# Mutants of a minibinder against RteC

The surface that this 92-residue minibinder covers on RteC (tetracycline regulation of excision) has two parts: a helical face, where aliphatic side chains sit among charged ones, and a neighbouring loop rich in aromatic residues. The binder lays three strands across it and brings a helix up to the loop. All structures and effects described here are computed predictions, not measurements.

Target sequence: MFEKTMSIFSENVESLIQSGKPDLKKAEDGISLCIKILSKLQKQVDKDDFENTQAEIEFFKNIKPLPMSYLIYFTEVRSCELKLPKVGNSHKVRYLEKEVKKINRFFSENNSFVNYMEQNHNYLDPQFFSRSGKMDFSFSPTINYYQNPEFSTSHDMLWSKVQALYRYIHYIREKLELIQPGSSGDFRERQPNLLLWSGSKTSLVEVIYGLYLKGDINHGTADLKTLISAFEDFFNIKLDNYHKTYSEMRARKDPRSKYLHQIAAKLEAKMRQDDEK

Starting binder: SNGLRFVFVEVDKEEDATYIDLVLYDPETDEVLFVDIIVKLNEEKGDYNYYDVYITVKGEDYVIEVIVPSDATFGEFVMKVIEDVVEFVRGQ

In silico complex, binder last:
């Protein structure tokens, strides 16, 4: 139903991002592209309703948020390009740090929903991503407003904003590197982590244990507690009771290292696919 | 264009001002218009708050006054500003 529209959007947004245009122009063109695609998707939904509730959830969880997250992202970039101080590197850095503080507040205020999405849960999807899940028509100053309840759910915009802010953090890092080469390293060490772990905590612990046992970090001198803490900081995640998690992995049916086997299989499949080109 | 309607808004409340990024769209002409809005409180008088609303659209700067009941919610305040700005822009 939406495959042709989404394929065209994906090609056009990728071409725009890879263009040599100035960031302000990219953002304005990107906003226009996203609005036109969202208008087209709305017309398609208005004309042909969803086959069933599962198709509706798929649309509001996985289809609409793609162009909507880019719309929010490009709006943030445009705002930054217009508001960033014209002179004074210290003033520019202070402005960008304020933007990061707003992002931290957003993730803090929405931690439960972000964790739900990160853990790939689906038990609340009918509530979050179907129109029957009731949506108040009230305006939220931190969430994009859209007046058509037949084209919105309670959490489609929130999920779109989460994804937009992942992209916007990368833009902020690039700006900091241009202003003061090397400052993005300080930004990462003192600022919220730009990467989130979207797999299970158990899968992350499995990877960390594998790296620890292989011994390629600090020539094998890094202890497990140090590695766990480093990955907690890198992914902004808590891995409490990782020894218990390891014991649970030992109790698995074969293979006990399921996630590492999946990683290896994915990498090998990609290499075989590329050999056939 | 008189077919313009707002389709996207983002609001950023700061200590001394409220910033509103407004996008208008005309589906018949396919025109997209960016309206950059800065709202500053001018005066609290009686049951009303009086705001200076700075508007940038098509590279031109304008100022209008928006009057909001002092007991309005933040959402009601933002919608009143948007409505008055859209009306102003359509009159240009």
């Amino acid at each position: 139903m939406f495959e042709k529209t989404m394929s065209i959007f994906s090609e056009n947004v990728e071409s725009l991002i890879q263009s040599g245009k100035p960031d302000l122009k990219k953002a304005e063109d990107g906003i226009s592209l996203c609005i036109k695609i969202l208008s087209k998707l709305q017309k398609q939904v208005d004309k042909d309703d969803f086959e069933n509730t599962q198709a509706e959830i798929e649309f509001f969880k996985n289809i609409k948020p793609l162009p909507m997250s880019y719309l929010i992202y490009f709006t943030e970039v445009r705002s930054c390009e217009l508001k960033l101080p014209k002179v004074g590197n210290s003033h520019k850095v202070r402005y960008l740090e304020k933007e990061v503080k707003k992002i931290n507040r957003f993730f803090s205020e929405n931690n439960s929903f972000v964790n739900y999405m990160e853990q790939n849960h689906n038990y609340l999807d009918p509530q979050f991503f179907s129109r029957s899940g009731k949506m108040d028509f009230s305006f939220s100053p931190t969430i994009n407003y859209y007046q058509n309840p037949e084209f919105s759910t309670s959490h489609d915009m929130l999920w779109s904003k989460v994804q937009a802010l992942y992209r916007y953090i990368h833009y902020i890092r690039e700006k900091l590197e241009l202003i003061q080469p090397g400052s993005s390293g300080d930004f990462r060490e003192r600022q919220p982590n730009l990467l989130l772990w979207s797999g299970s905590k158990t899968s992350l612990v499995e990877v960390i244990y594998g790296l620890y046992l292989k011994g390629d970090i600090n020539h094998g001198t890094a202890d497990l507690k140090t590695l766990i803490s480093a990955f907690e900081d890198f992914f902004n995640i808590k891995l409490d009771n990782y020894h218990k998690t390891y014991s649970e992995m030992r109790a698995r049916k074969d293979p006990r290292s399921k996630y590492l086997h999946q990683i290896a299989a994915k990498l090998e499949a990609k290499m075989r696919q590329d050999d056939e080109k | 264009s008189n077919g313009l309607r707002f389709v996207f808004v983002e609001v950023d409340k700061e200590e001394d001002a409220t910033y509103i990024d407004l996008v208008l769209y005309d589906p018949e002409t396919d025109e997209v218009l960016f309206v950059d809005i800065i709202v500053k409180l001018n005066e609290e008088k009686g049951d009303y708050n009086y705001y200076d609303v700075y508007i940038t659209v098509k590279g031109e700067d304008y100022v209008i006054e928006v009057i909001v009941p002092s007991d309005a919610t933040f959402g009601e305040f933002v919608m009143k500003v948007i409505e008055d700005v859209v009306e102003f822009v359509r009159g240009q």

Each mutant is made from the reference, the best design so far, and compared with it. Initially that is the starting binder.

1. F8H changes a phenylalanine in the binder's first strand that lies against target L71, I72 and T75. The mutant ranks worse and is dropped. The binder shifts, and the histidine touches target T75 and I143 and hydrogen-bonds to the backbone of T142. A polar ring probably suits the aliphatic patch less well.

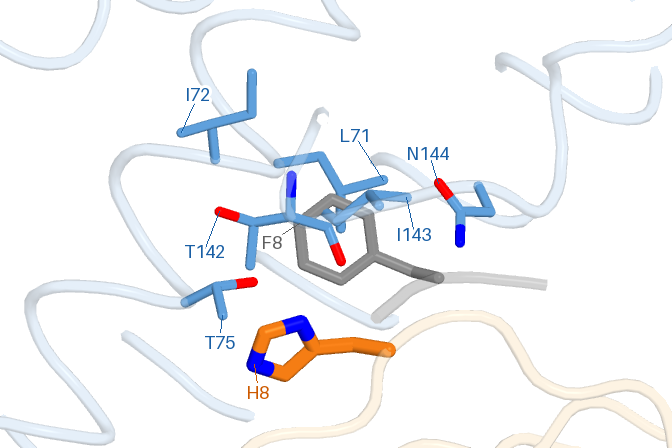
F8H beside target L71, I72, T75, T142 and I143, with the old side chain gray, the new one orange and target residues blue. Each close-up shows one of several predicted models, with close polar atoms joined by dashes; the text follows the consensus of the predictions, so the two can differ.

2. F8L puts leucine in place of the same ring, over target L71, I72 and T75. This is predicted to diminish binding, so F8 stays. Leucine reaches only target L71, which suggests that hydrophobicity is not enough without the ring's breadth.

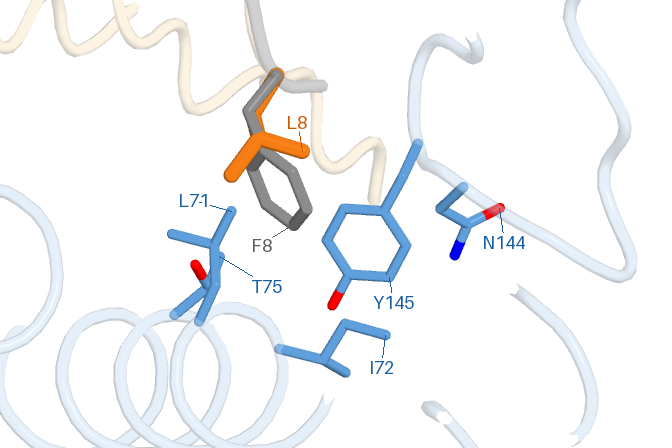
F8L with target L71, I72 and T75.

3. V23W enlarges a second-strand valine that touches target I31 and I35. The modelled interaction gets stronger, and this mutant becomes the reference. Tryptophan keeps those contacts, extends to target T75 and R78, and hydrogen-bonds to T75. The indole seems to span a gap that valine leaves open, with its NH suited to the threonine.

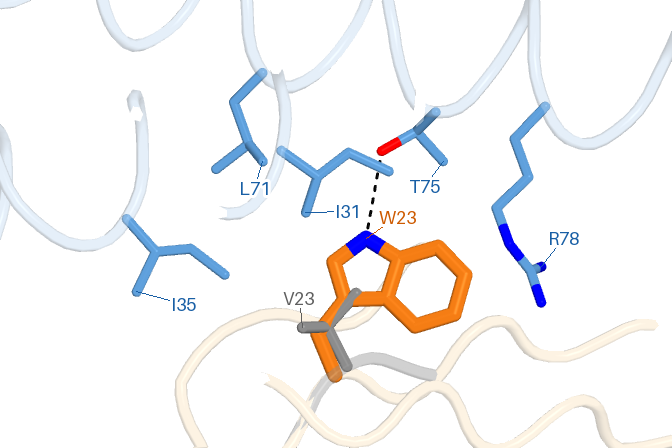
V23W among target I31, I35, T75 and R78.

4. E10K reverses the charge of a first-strand glutamate that rests against target T75 and Y145, hydrogen-bonds to Y145 and sits near the acidic E76. The mutant is predicted to bind more tightly and takes over as the reference. Lysine gives up the hydrogen bond but keeps the packing and forms a salt bridge with target E76. Turning repulsion into attraction is the likely benefit.

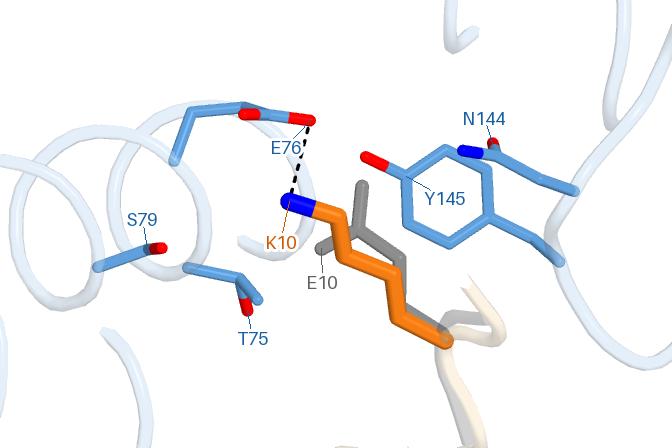
E10K with target T75, E76 and Y145.

5. F34K replaces a third-strand ring that contacts target E28, I31 and R78. The modelled interaction weakens, and F34 is retained. Lysine loses that packing and puts a positive charge beside target R78, which parts from binder W23 and D36. Both repulsion and the missing ring probably contribute.

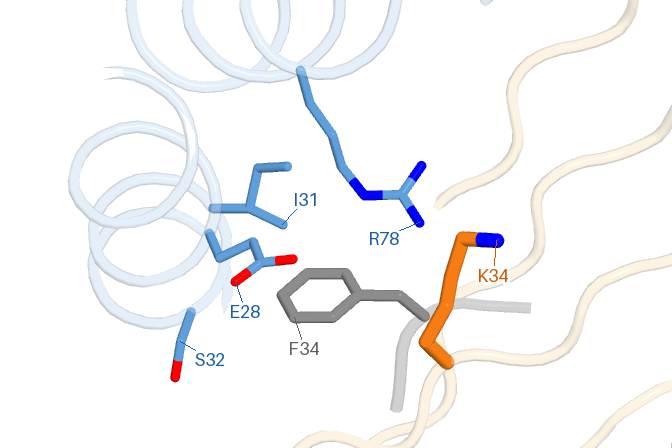
F34K with target E28, I31 and R78.

6. K10L substitutes leucine for the lysine that pairs with target E76 and lies along T75 and Y145. It ranks worse, leaving the reference unchanged. Leucine touches target T75, N144 and Y145 but cannot make the salt bridge, and nonpolar contact apparently does not compensate.

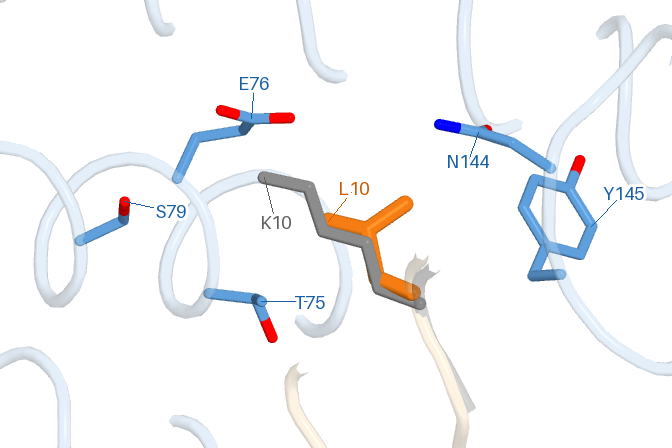
K10L near target T75, E76, N144 and Y145.

7. D36Q neutralizes the third-strand aspartate that forms a salt bridge with target R78. Binding is predicted to diminish, so the aspartate stays. Glutamine finds no stable partner, binder W23 loses its contact with target R78 and its hydrogen bond, and binder K10 loses its salt bridge. The aspartate may help hold the arginine against the tryptophan.

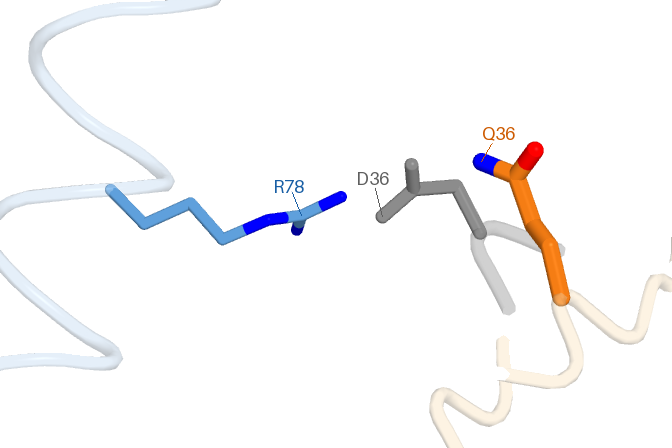
D36Q and target R78.

8. M79E puts a charge on the binder's helix, where methionine touches target F139. The ranking is essentially unchanged, and the reference keeps M79. Glutamate only grazes target F137, so the methionine's contact seems to contribute little.

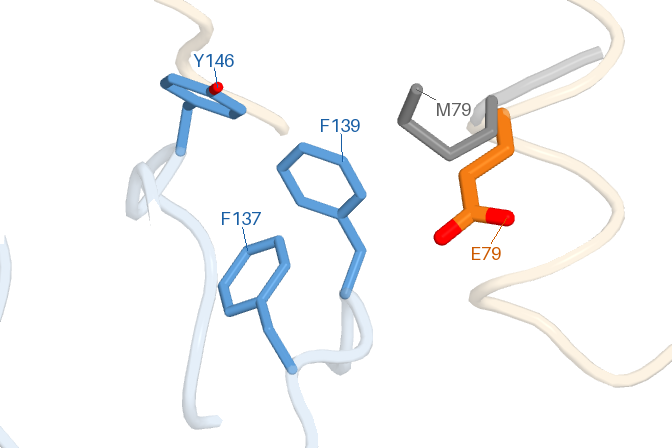
M79E with target F137, F139 and Y146.

9. K10I brings a β-branched side chain to the position where lysine meets target T75, E76 and Y145. This mutant is predicted to bind far more weakly and is set aside. Isoleucine still touches target T75 and Y145, but the salt bridge goes, as do the contact of binder F8 and the hydrogen bond of binder W23 with target T75. Branching near the backbone may disturb these neighbours, which could explain a larger penalty than leucine's.

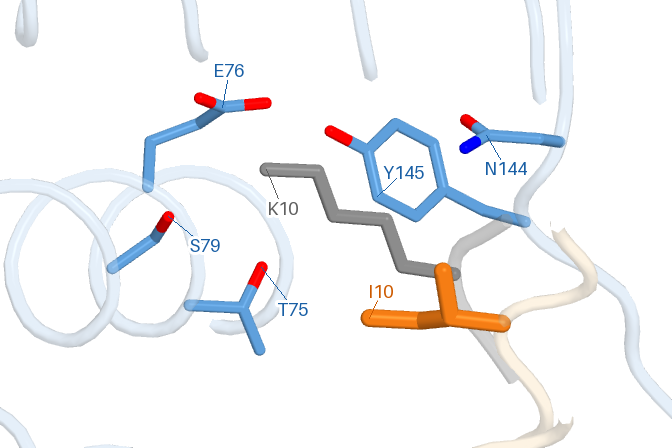
K10I beside target T75, E76 and Y145.

10. F6V shrinks a first-strand phenylalanine that, in the reference, leans on target Y146. The modelled interaction gets weaker, and the mutation is not kept. Valine makes no lasting contact, and binder Y25 comes away from target I35, K36 and S39. Valine is probably too short to reach the target's loop.

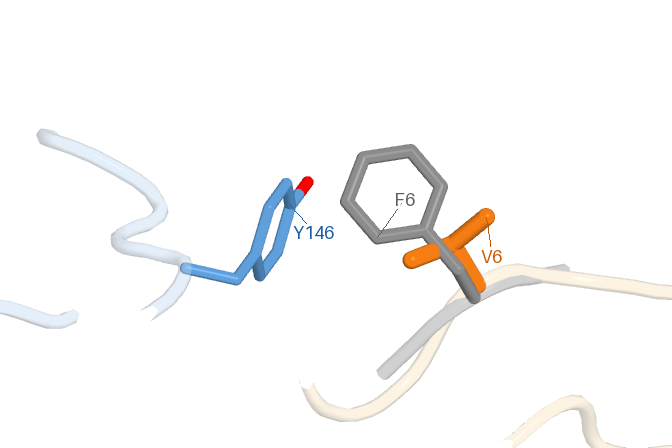
F6V and target Y146.

11. F34W enlarges the ring that sits against target E28, I31 and R78. The mutant ranks worse, so phenylalanine remains. Tryptophan only brushes target R78, which loses its contacts with binder W23 and D36, as it does in F34K. The site appears to need a close fit that the bigger ring cannot achieve.

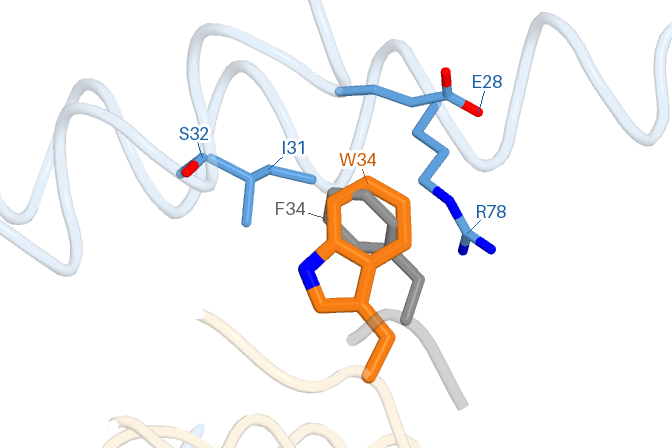
F34W near target E28, I31 and R78.

12. F8H returns, now in a reference carrying W23 and K10, where binder F8 contacts target L71, I72, T75 and Y145. Predicted binding diminishes sharply, and the reference stands. Histidine keeps only target L71 and Y145, while binder Y25 and V78 also lose contacts. Poor coverage of the hydrophobic patch is again the likely cause, though the contacts do not clearly explain why it costs more here.

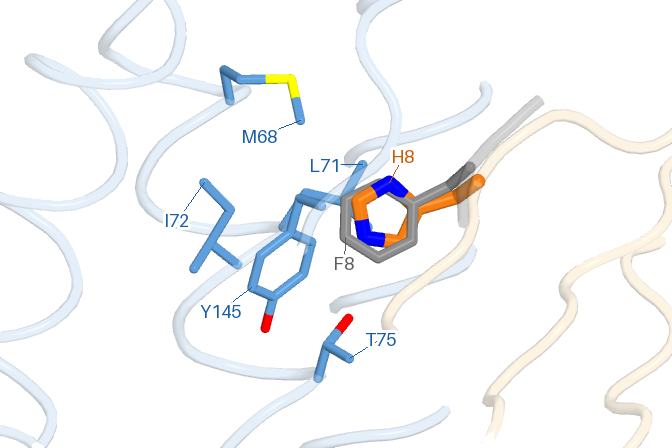
F8H with target L71, I72, T75 and Y145.

13. W23Q exchanges the indole, which spans target I31, I35, T75 and R78, for an amide. The mutant is predicted to bind more weakly and is dropped. Glutamine still touches target I31 and I35 and even hydrogen-bonds to T75, but the packing against T75 and R78 is gone. Tryptophan's advantage therefore seems to depend on its broad surface, beyond the hydrogen bond alone.

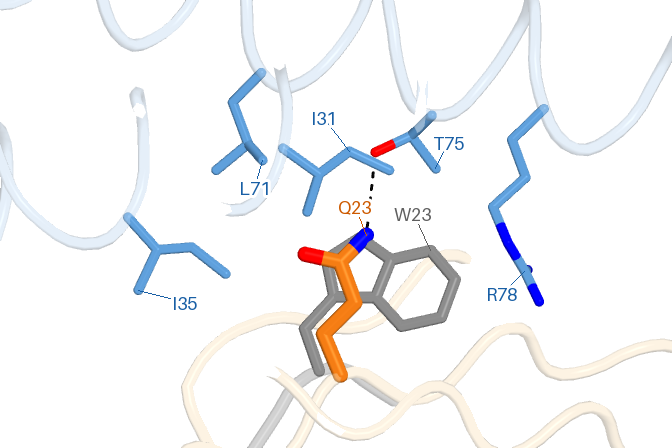
W23Q among target I31, I35, T75 and R78.

14. F6W places a larger aromatic where phenylalanine touches target Y146. The mutation is predicted to boost binding and joins the reference. Tryptophan lies against target F137, F139 and Q147, while binder V11 picks up target Y146 and binder F74 gains target S140 and P141. The longer reach plausibly settles the loop against both strand and helix, consistent with the opposite effect of valine.

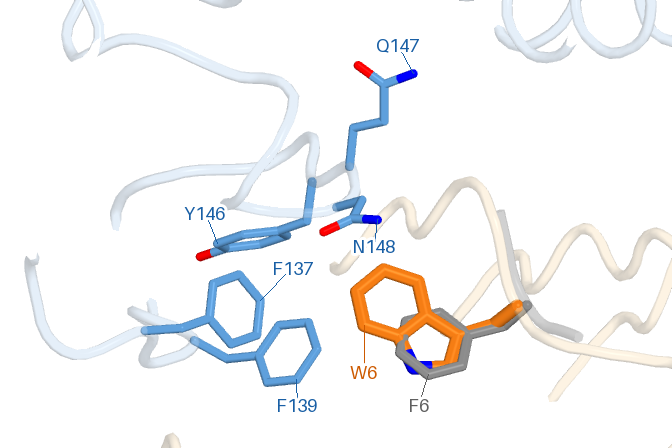
F6W with target F137, F139, Y146 and Q147.

15. P27V alters a binder loop proline that only skims target K43. The modelled interaction is about as strong as before, and the proline stays. Valine makes an equally marginal contact with target S39, so this position probably lies too near the rim for the swap to matter.

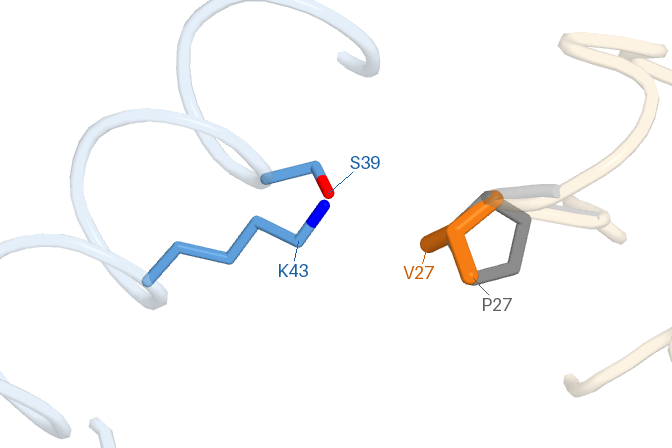
P27V near target S39 and K43.

The best design carries V23W, E10K and F6W. It ranks far better than the starting binder, and its interface is predicted with confidence.

Final binder: SNGLRWVFVKVDKEEDATYIDLWLYDPETDEVLFVDIIVKLNEEKGDYNYYDVYITVKGEDYVIEVIVPSDATFGEFVMKVIEDVVEFVRGQ

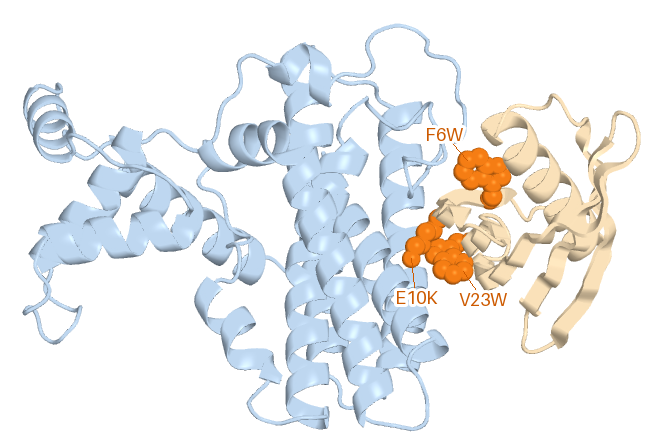
The final complex, with the target pale blue, the binder pale orange and the side chains introduced by F6W, E10K and V23W as orange spheres.

On RteC's helical face, the predictions favor aromatic side chains sized to each site: phenylalanine at binder position 8 over target L71, I72 and T75, tryptophan at 23 reaching from target I31 and I35 to T75 and R78, and phenylalanine at 34 beside target I31 and R78. Around these they favor complementary charges, with binder K10 facing target E76 and binder D36 facing target R78. The target's loop is best served by tryptophan at binder position 6, in a model where binder V9, V11 and G75 also hold it through backbone hydrogen bonds.

Binder positions 27 and 79 tolerate the substitutions tried. The predictions argue against smaller or more polar side chains at the aromatic positions, tryptophan at 34, neutral replacements for the charges at 10 and 36 (especially isoleucine at 10), and a like charge next to target E76 or R78.